Side-chain changes in an antibody designed against an ArsR family protein

The target was a putative regulatory protein of the ArsR family, possibly a single domain of it. Its site combined a proline-rich loop with a helical surface bearing arginines, and the binder was an antibody Fv.

Target sequence: MSMKDAVFSRDPDDVRAEPAPDLRPVEGPEADEDLARLAKALGHPTRVMILRRVRVRDGCTCTELVGELGLAQSTVSEHLRVLREAGLVHASEGEAPRNPYRADVHRLRRLKALVGSL

Starting heavy and light chains: VH: EVQLVQSGAEVKKPGESLKISCKGSGYNFKHYHIGWVRQMPGKGLEWMGDIDPKDSKTYYSEKFKVQVTISADKSISTAYLQWSSLKASDTAMYYCARVIDYEPPPLDYWGQGTLVTVSS VL: DIVMTQTPLSLSVTPGQPASISCRSSQSLVDDDGIYGLHWYLQKPGQSPQLLIYENEYRYEGVPDRFSGSGSGTDFTLKISRVEAEDVGVYYCMQAIEKTLTFGQGTKVEIK

Structure prediction before any mutation:
Amino acid sequence: MSMKDAVFSRDPDDVRAEPAPDLRPVEGPEADEDLARLAKALGHPTRVMILRRVRVRDGCTCTELVGELGLAQSTVSEHLRVLREAGLVHASEGEAPRNPYRADVHRLRRLKALVGSL
Amino acid sequence: EVQLVQSGAEVKKPGESLKISCKGSGYNFKHYHIGWVRQMPGKGLEWMGDIDPKDSKTYYSEKFKVQVTISADKSISTAYLQWSSLKASDTAMYYCARVIDYEPPPLDYWGQGTLVTVSS
Amino acid sequence: DIVMTQTPLSLSVTPGQPASISCRSSQSLVDDDGIYGLHWYLQKPGQSPQLLIYENEYRYEGVPDRFSGSGSGTDFTLKISRVEAEDVGVYYCMQAIEKTLTFGQGTKVEIK
Repeated sequence: MSMKDAVFSRDPDDVRAEPAPDLRPVEGPEADEDLARLAKALGHPTRVMILRRVRVRDGCTCTELVGELGLAQSTVSEHLRVLREAGLVHASEGEAPRNPYRADVHRLRRLKALVGSL
Repeated sequence: EVQLVQSGAEVKKPGESLKISCKGSGYNFKHYHIGWVRQMPGKGLEWMGDIDPKDSKTYYSEKFKVQVTISADKSISTAYLQWSSLKASDTAMYYCARVIDYEPPPLDYWGQGTLVTVSS
Repeated sequence: DIVMTQTPLSLSVTPGQPASISCRSSQSLVDDDGIYGLHWYLQKPGQSPQLLIYENEYRYEGVPDRFSGSGSGTDFTLKISRVEAEDVGVYYCMQAIEKTLTFGQGTKVEIK
């Protein structure tokens, strides 16, 4: 069973089943490593495009992105994996391949603040 | 280990000036704003304003912006709240608080408070 | 400025019973990203305030899980599932959606 199967808090209105927002400082060695990780995840124009669409639509499936970008499903899926592992997007619970992805607005705000501290 | 230590209680007369202090320790002072919060006797909390110690940019509640001056000296990790001419209605407890550099900003650590009494 | 209105202003609770505190704002506290600019604080007798809940729903470090926040738009609730003696004090909501911060008037919680 995946960790998702153990959750009885799957309230249809609970769109905030994400890790608590990161309140750590945006300067210092740990912040620099975090910024580098986030920047690396966005170091591809396709991933920027994906993030923009997911951010705007609050629920965007891999199938929809494939249709819009004109790329192979395996390519889009790999881009989503890179964004997900950096914490920039999350897959909602549900049946694949219709699991919608949403942007992590807290992670994006932290990225803006990390860049701003340069 | 994070601490905000405020200057001691003050007893003043109307018309006198006053500057109270808030010294931060146990963290990098310039990474956080310092906010000031008033609590009149038996009353609730009122945000007065805050300051970014990096560049001394200040943000004031409309109610307080002409009544007090907020300043900071980052070289000694200290923020200040200052009146040029106290009134009896300034009698209150004054807290400083660390404002997390985050949007929307919470106030995570608070000083012990400075009681200011202004009476004839 | 955004006006924050708390109800009740005073609450007496038998130990072990739940408590519920309401906070209403004069404008929406949800930003364009769906993030709530609402925080909750507790001021225990003779102490400085302490952060309890931030962004409506997240418990700050060290806050027991009997505290929870909920609500939407302009109506917010802080719940204590089972009130303990250490929970006595005045609870404040605070809006942080704007640069100017505003507290509610406070809700005093006592044990009866």

All structures and binding outcomes here were computed, not measured. Numbering runs sequentially along each chain rather than following an antibody scheme.

At the start, the heavy chain mainly met the target loop, from Pro21 to Glu27. The light chain set tyrosines against the same loop and aspartates against target Arg55 and Arg109. Each variant was made from the current lead, initially this starting design, and its changes were kept only if predicted binding improved.

Heavy Glu103Gly was worth a look, because it impaired predicted binding. This CDR-H3 glutamate had made a backbone hydrogen bond to target Arg109, and the variant could not be placed reliably. Glycine may have left the loop too flexible to hold that contact.

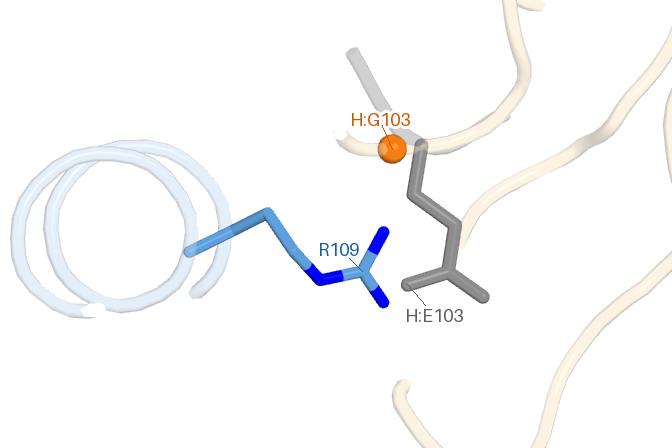
Heavy Glu103Gly beside target Arg109, with the old side chain gray, the new one orange and the target blue. Only one of the repeated predictions is pictured each time, with dashes for its possible hydrogen bonds; only those that persist from model to model count as bonds in the text.

Modelling heavy His31Tyr/Ile100Phe gave greatly impaired binding. Heavy His31 in CDR-H1 had rested against target Pro25 and Glu27, hydrogen bonding to the latter, while heavy Ile100 in CDR-H3 had touched target Leu23. No dependable pose emerged. The larger rings may have crowded the target loop, but their effects could not be separated.

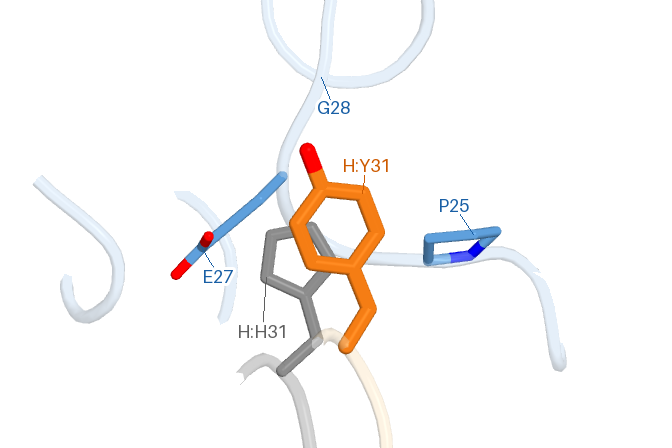
Heavy His31Tyr with target Pro25, Glu27 and Gly28.

Heavy Glu103Lys probably weakened binding severely, going by the prediction. The complex became too uncertain to show whether the backbone bond to target Arg109 survived. Placing a positive charge near that arginine plausibly caused repulsion.

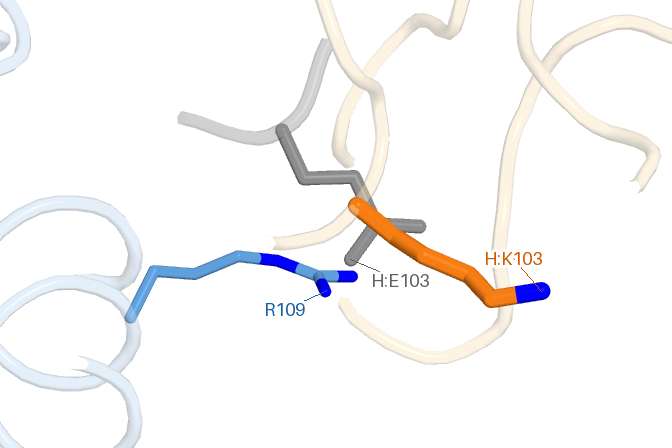
Heavy Glu103Lys beside target Arg109.

Heavy Lys30Arg merited attention, because it improved predicted binding. Neither side chain made a consistent target contact from this CDR-H1 position, and both carry a positive charge. The pose shifted, but the contacts did not explain the gain. This variant became the current lead.

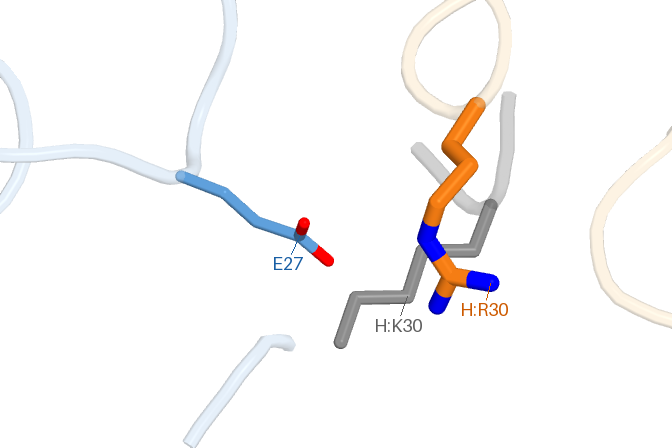
Heavy Lys30Arg with target Glu27.

For light Gly34Tyr/Tyr58Leu, the model returned much weaker binding. Light Gly34 in CDR-L1 had only grazed target Val7, whereas light Tyr58 in CDR-L2 had lain against target Ala20, Pro21 and His106. The variant had no trustworthy placement. Aromatic rings pack well on proline, so losing one may have hurt, as may adding bulk at the glycine.

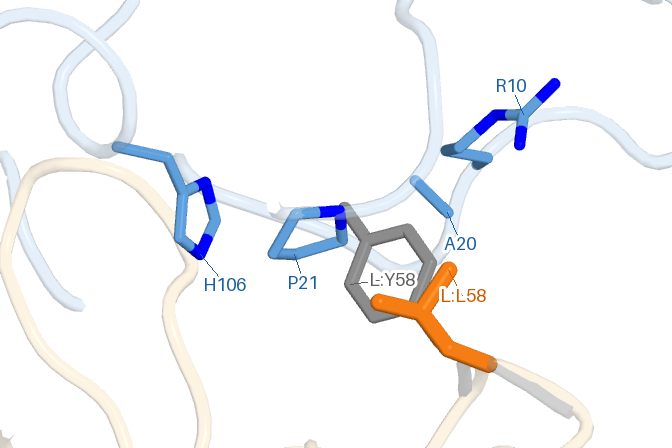
Light Tyr58Leu laid onto the earlier design's pose, with target Arg10, Ala20, Pro21 and His106.

Heavy Tyr32Asn/light Tyr60Leu was predicted to impair binding greatly. The heavy tyrosine had contacted target Pro25 and the light one target Leu23, and their replacements could not be located with confidence. Both changes removed a broad ring, which suggested poorer coverage of the loop's nonpolar side chains.

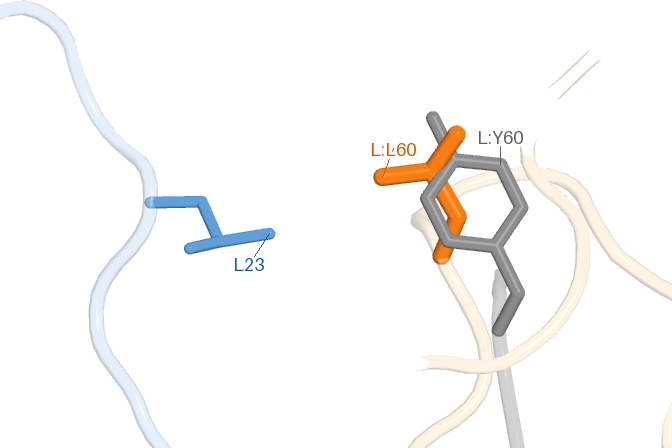
Light Tyr60Leu beside target Leu23.

Heavy Asp101Phe/Tyr102Arg deserved a look, because it reduced predicted binding. Heavy Phe101 settled against target Val26, which the aspartate had only brushed. Heavy Arg102 kept the tyrosine's contact with target Leu23 and hydrogen bonded to the backbone of Asp22, but gave up Pro21. Elsewhere, light Asp32 lost a salt bridge to target Lys4, and light Glu55 stopped packing against target His106. These losses apparently outweighed the new contacts.

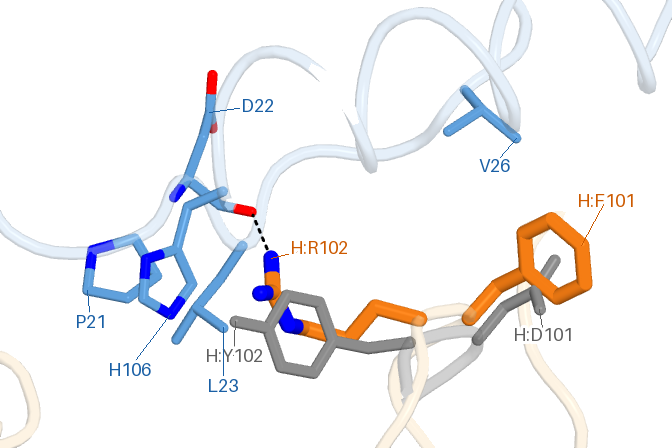
Heavy Asp101Phe/Tyr102Arg with target Pro21, Asp22, Leu23, Val26 and His106.

The computed result for heavy Ile100Phe/light Asp31Lys was a steep fall in binding. The isoleucine had touched target Leu23, and the CDR-L1 aspartate had formed a salt bridge with target Arg109. No reliable pose remained. Turning an attractive charge pair into a repulsive one was a likely cause, though the phenylalanine could have contributed.

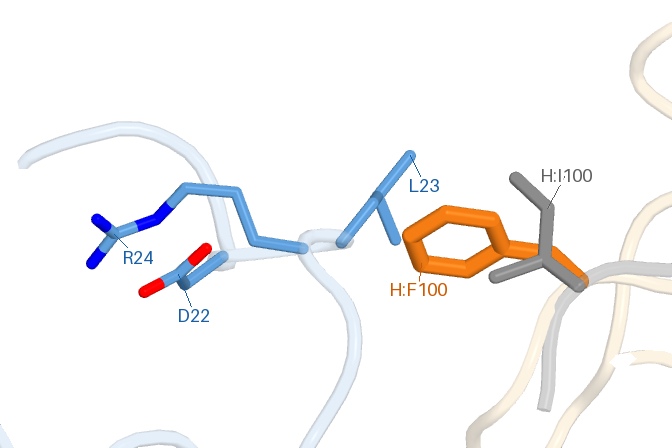
Heavy Ile100Phe laid onto the earlier design's pose, with target Asp22, Leu23 and Arg24.

Light Asp33Thr probably cost a great deal of binding, according to the model. This CDR-L1 aspartate had formed salt bridges with target Arg55 and Arg109, which neutral threonine cannot do, and the variant's placement was uncertain. As a lone change, it gave good reason to infer that this basic patch favored a carboxylate.

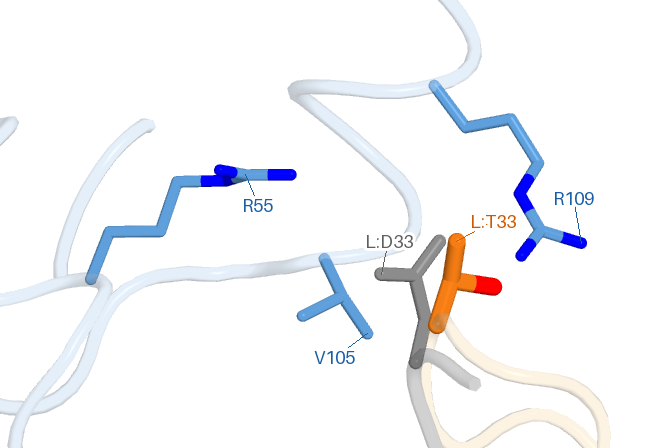
Light Asp33Thr laid onto the earlier design's pose, with target Arg55, Val105 and Arg109.

Light Gly34Thr/Asn56Phe was notable, because it sharply lowered predicted binding. The glycine had scarcely reached target Val7, and the CDR-L2 asparagine had no regular target partner, so lost contacts did not explain the result or the unresolved pose. Both variants replacing light Gly34 fared badly, hinting that CDR-L1 needed its small size or backbone freedom, but neither isolated it.

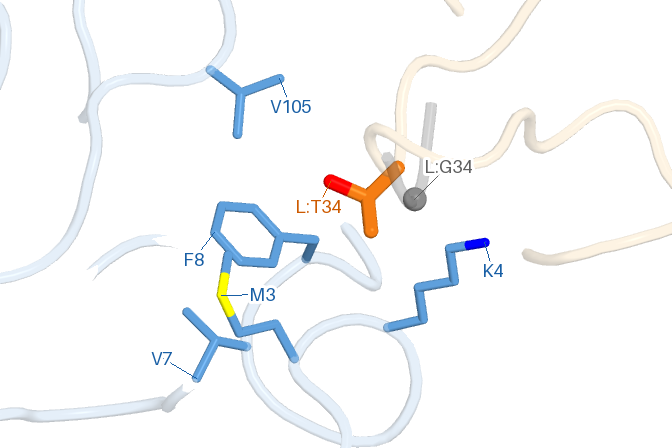
Light Gly34Thr with target Met3, Lys4, Val7, Phe8 and Val105.

Modelling heavy Tyr102Trp/Glu103Met gave improved binding. Whereas the tyrosine had lain on target Pro21 and Leu23, the larger tryptophan spread across Arg24, Pro25 and Val26 and hydrogen bonded to the Arg24 backbone. The methionine exchanged the glutamate's backbone bond to target Arg109 for packing against Leu23. The pose shifted, and light Asp33 gained a salt bridge to target Lys112, while light Asp32 lost its bridge to target Lys4 and light Glu55 its packing against target His106. Broader nonpolar coverage of the loop may have explained the gain, with credit belonging to the pair. Both changes joined heavy Arg30 in the current lead.

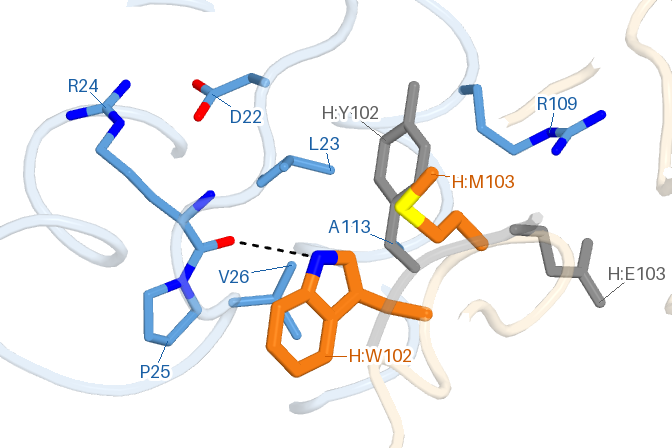
Heavy Tyr102Trp/Glu103Met with target Leu23, Arg24, Pro25, Val26 and Arg109.

Light Ile35Gln/Tyr54Asn was predicted to weaken binding severely. Light Ile35 had nestled against target Val105, His106 and Arg109. Light Tyr54, a framework residue, had contacted target Pro21 and Leu23 and hydrogen bonded to the Pro21 backbone. The variant lacked a dependable pose, perhaps because polar amides replaced packing surfaces at both helix and loop.

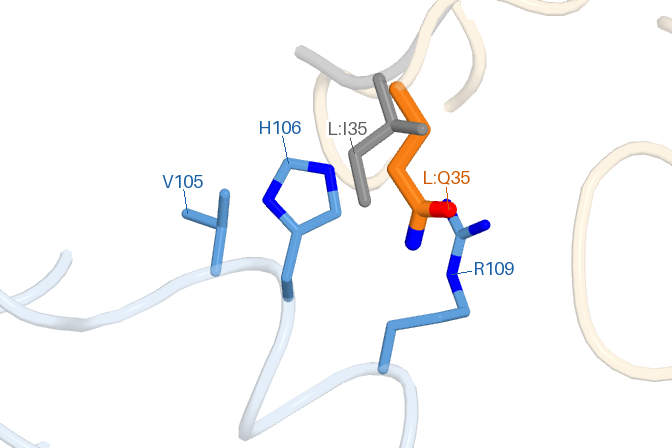
Light Ile35Gln laid onto the earlier design's pose, with target Val105, His106 and Arg109.

Heavy Ile100Val/Trp102Lys was worth examining, because it greatly impaired predicted binding. Valine still touched target Leu23, as did the lysine, but the tryptophan's hydrogen bond and its packing from Arg24 to Val26 disappeared. In the shifted pose, heavy Met103 left target Leu23 and made a backbone hydrogen bond to Arg109, while heavy Lys54 lost its packing and salt bridge with target Glu27. Releasing that stretch of the loop seemed the likeliest cause.

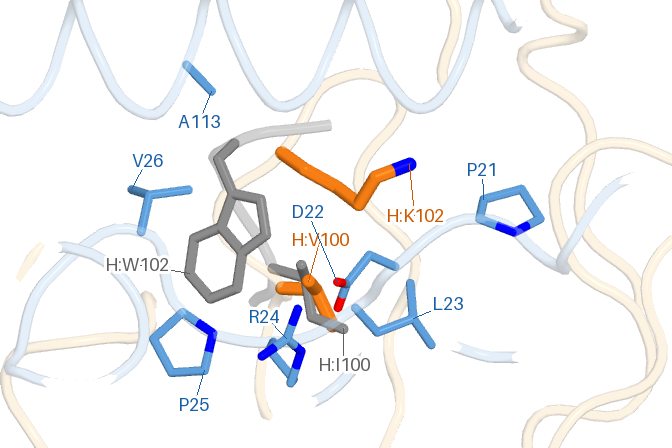
Heavy Ile100Val/Trp102Lys with target Pro21 through Val26.

For heavy His31Lys/light Tyr58Leu, the model returned far poorer binding. The histidine had rested on target Pro25 and Glu27, and the tyrosine on Ala20, Pro21 and His106. Lysine might in principle pair with target Glu27, but no reliable pose supported that. Light Tyr58Leu had now featured in two large losses, suggesting that its ring mattered, although it was never changed alone.

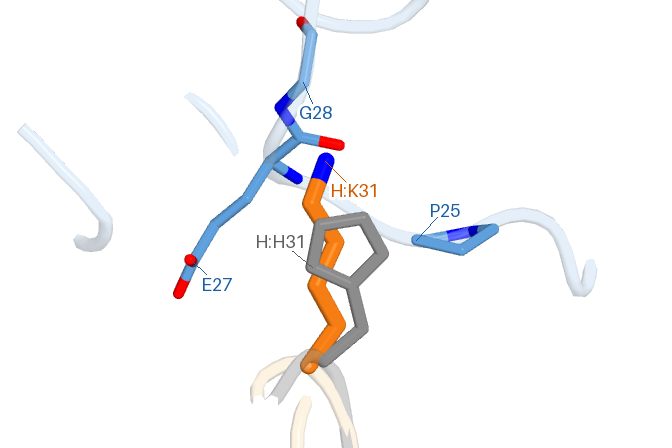
Heavy His31Lys laid onto the earlier design's pose, with target Pro25, Glu27 and Gly28.

Heavy Pro106Leu/light Lys99Arg probably strengthened binding, going by the prediction. The CDR-H3 proline had made no consistent contact, and the leucine only grazed target Leu23. Neither lysine nor arginine engaged the target steadily from CDR-L3. The contacts therefore explained little, though removing a proline may have relaxed CDR-H3. Both changes entered the current lead.

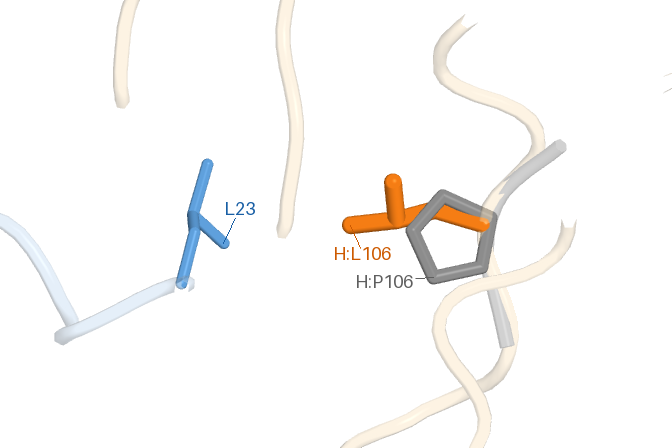
Heavy Pro106Leu beside target Leu23.

Heavy Ile100Phe merited attention on its own, because it impaired predicted binding. Phenylalanine touched target Leu23 as isoleucine had, but light Glu55 lost its packing against target Pro21. The bulkier ring may have fitted less well and disturbed the surrounding interface, consistent with both earlier variants that contained it.

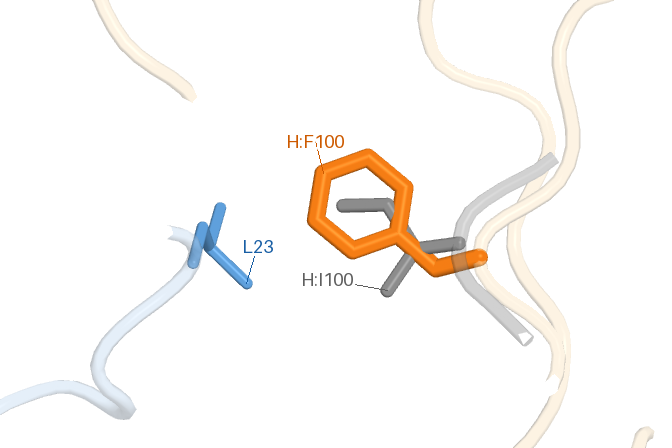
Heavy Ile100Phe beside target Leu23.

The best design overall combined heavy Lys30Arg/Tyr102Trp/Glu103Met/Pro106Leu with light Lys99Arg. It was predicted to bind far better than the starting design, with moderate confidence in its modelled interface.

Final heavy and light chains: VH: EVQLVQSGAEVKKPGESLKISCKGSGYNFRHYHIGWVRQMPGKGLEWMGDIDPKDSKTYYSEKFKVQVTISADKSISTAYLQWSSLKASDTAMYYCARVIDWMPPLLDYWGQGTLVTVSS VL: DIVMTQTPLSLSVTPGQPASISCRSSQSLVDDDGIYGLHWYLQKPGQSPQLLIYENEYRYEGVPDRFSGSGSGTDFTLKISRVEAEDVGVYYCMQAIERTLTFGQGTKVEIK

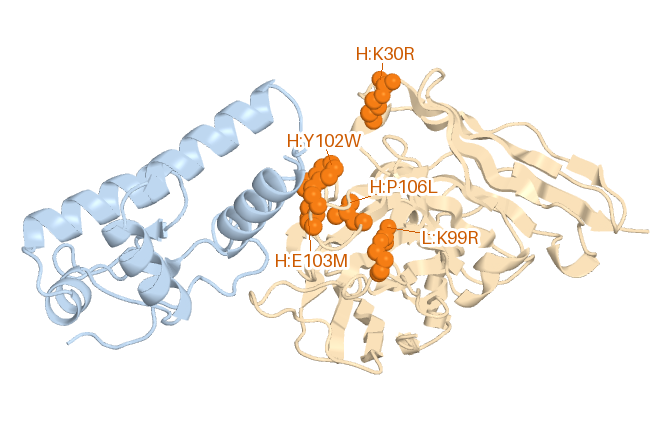
The whole final complex, with the target pale blue, the binder pale orange and side chains that differ from the start as orange spheres.

At the target's helical surface, the predictions favored acidic side chains beside a nonpolar one. Light Asp33 paired with target Arg55, Arg109 and Lys112, light Asp31 also paired with Arg109, and light Ile35 covered target Val105 and His106. Light Glu55 added a hydrogen bond to that histidine.

Along the target loop, they favored rings and well-fitted hydrophobic groups. Light Tyr54, Tyr58 and Tyr60 covered target Ala20, Pro21 and Leu23, heavy Ile100 and Met103 met Leu23, and heavy Trp102 spanned target Arg24 to Val26. Heavy His31 and Tyr32 lay against target Pro25, with heavy Lys54 complementing target Glu27. Heavy Arg30 and Leu106 and light Arg99 accompanied gains that direct contacts did not explain.

The predictions argued most directly against neutralizing light Asp33, putting glycine or lysine at heavy 103, and enlarging heavy Ile100 to phenylalanine. On the less certain evidence of paired changes, they also discouraged positive charge at heavy 102 or light 31, replacing light Gly34, and trading the interface's rings for smaller or more polar side chains.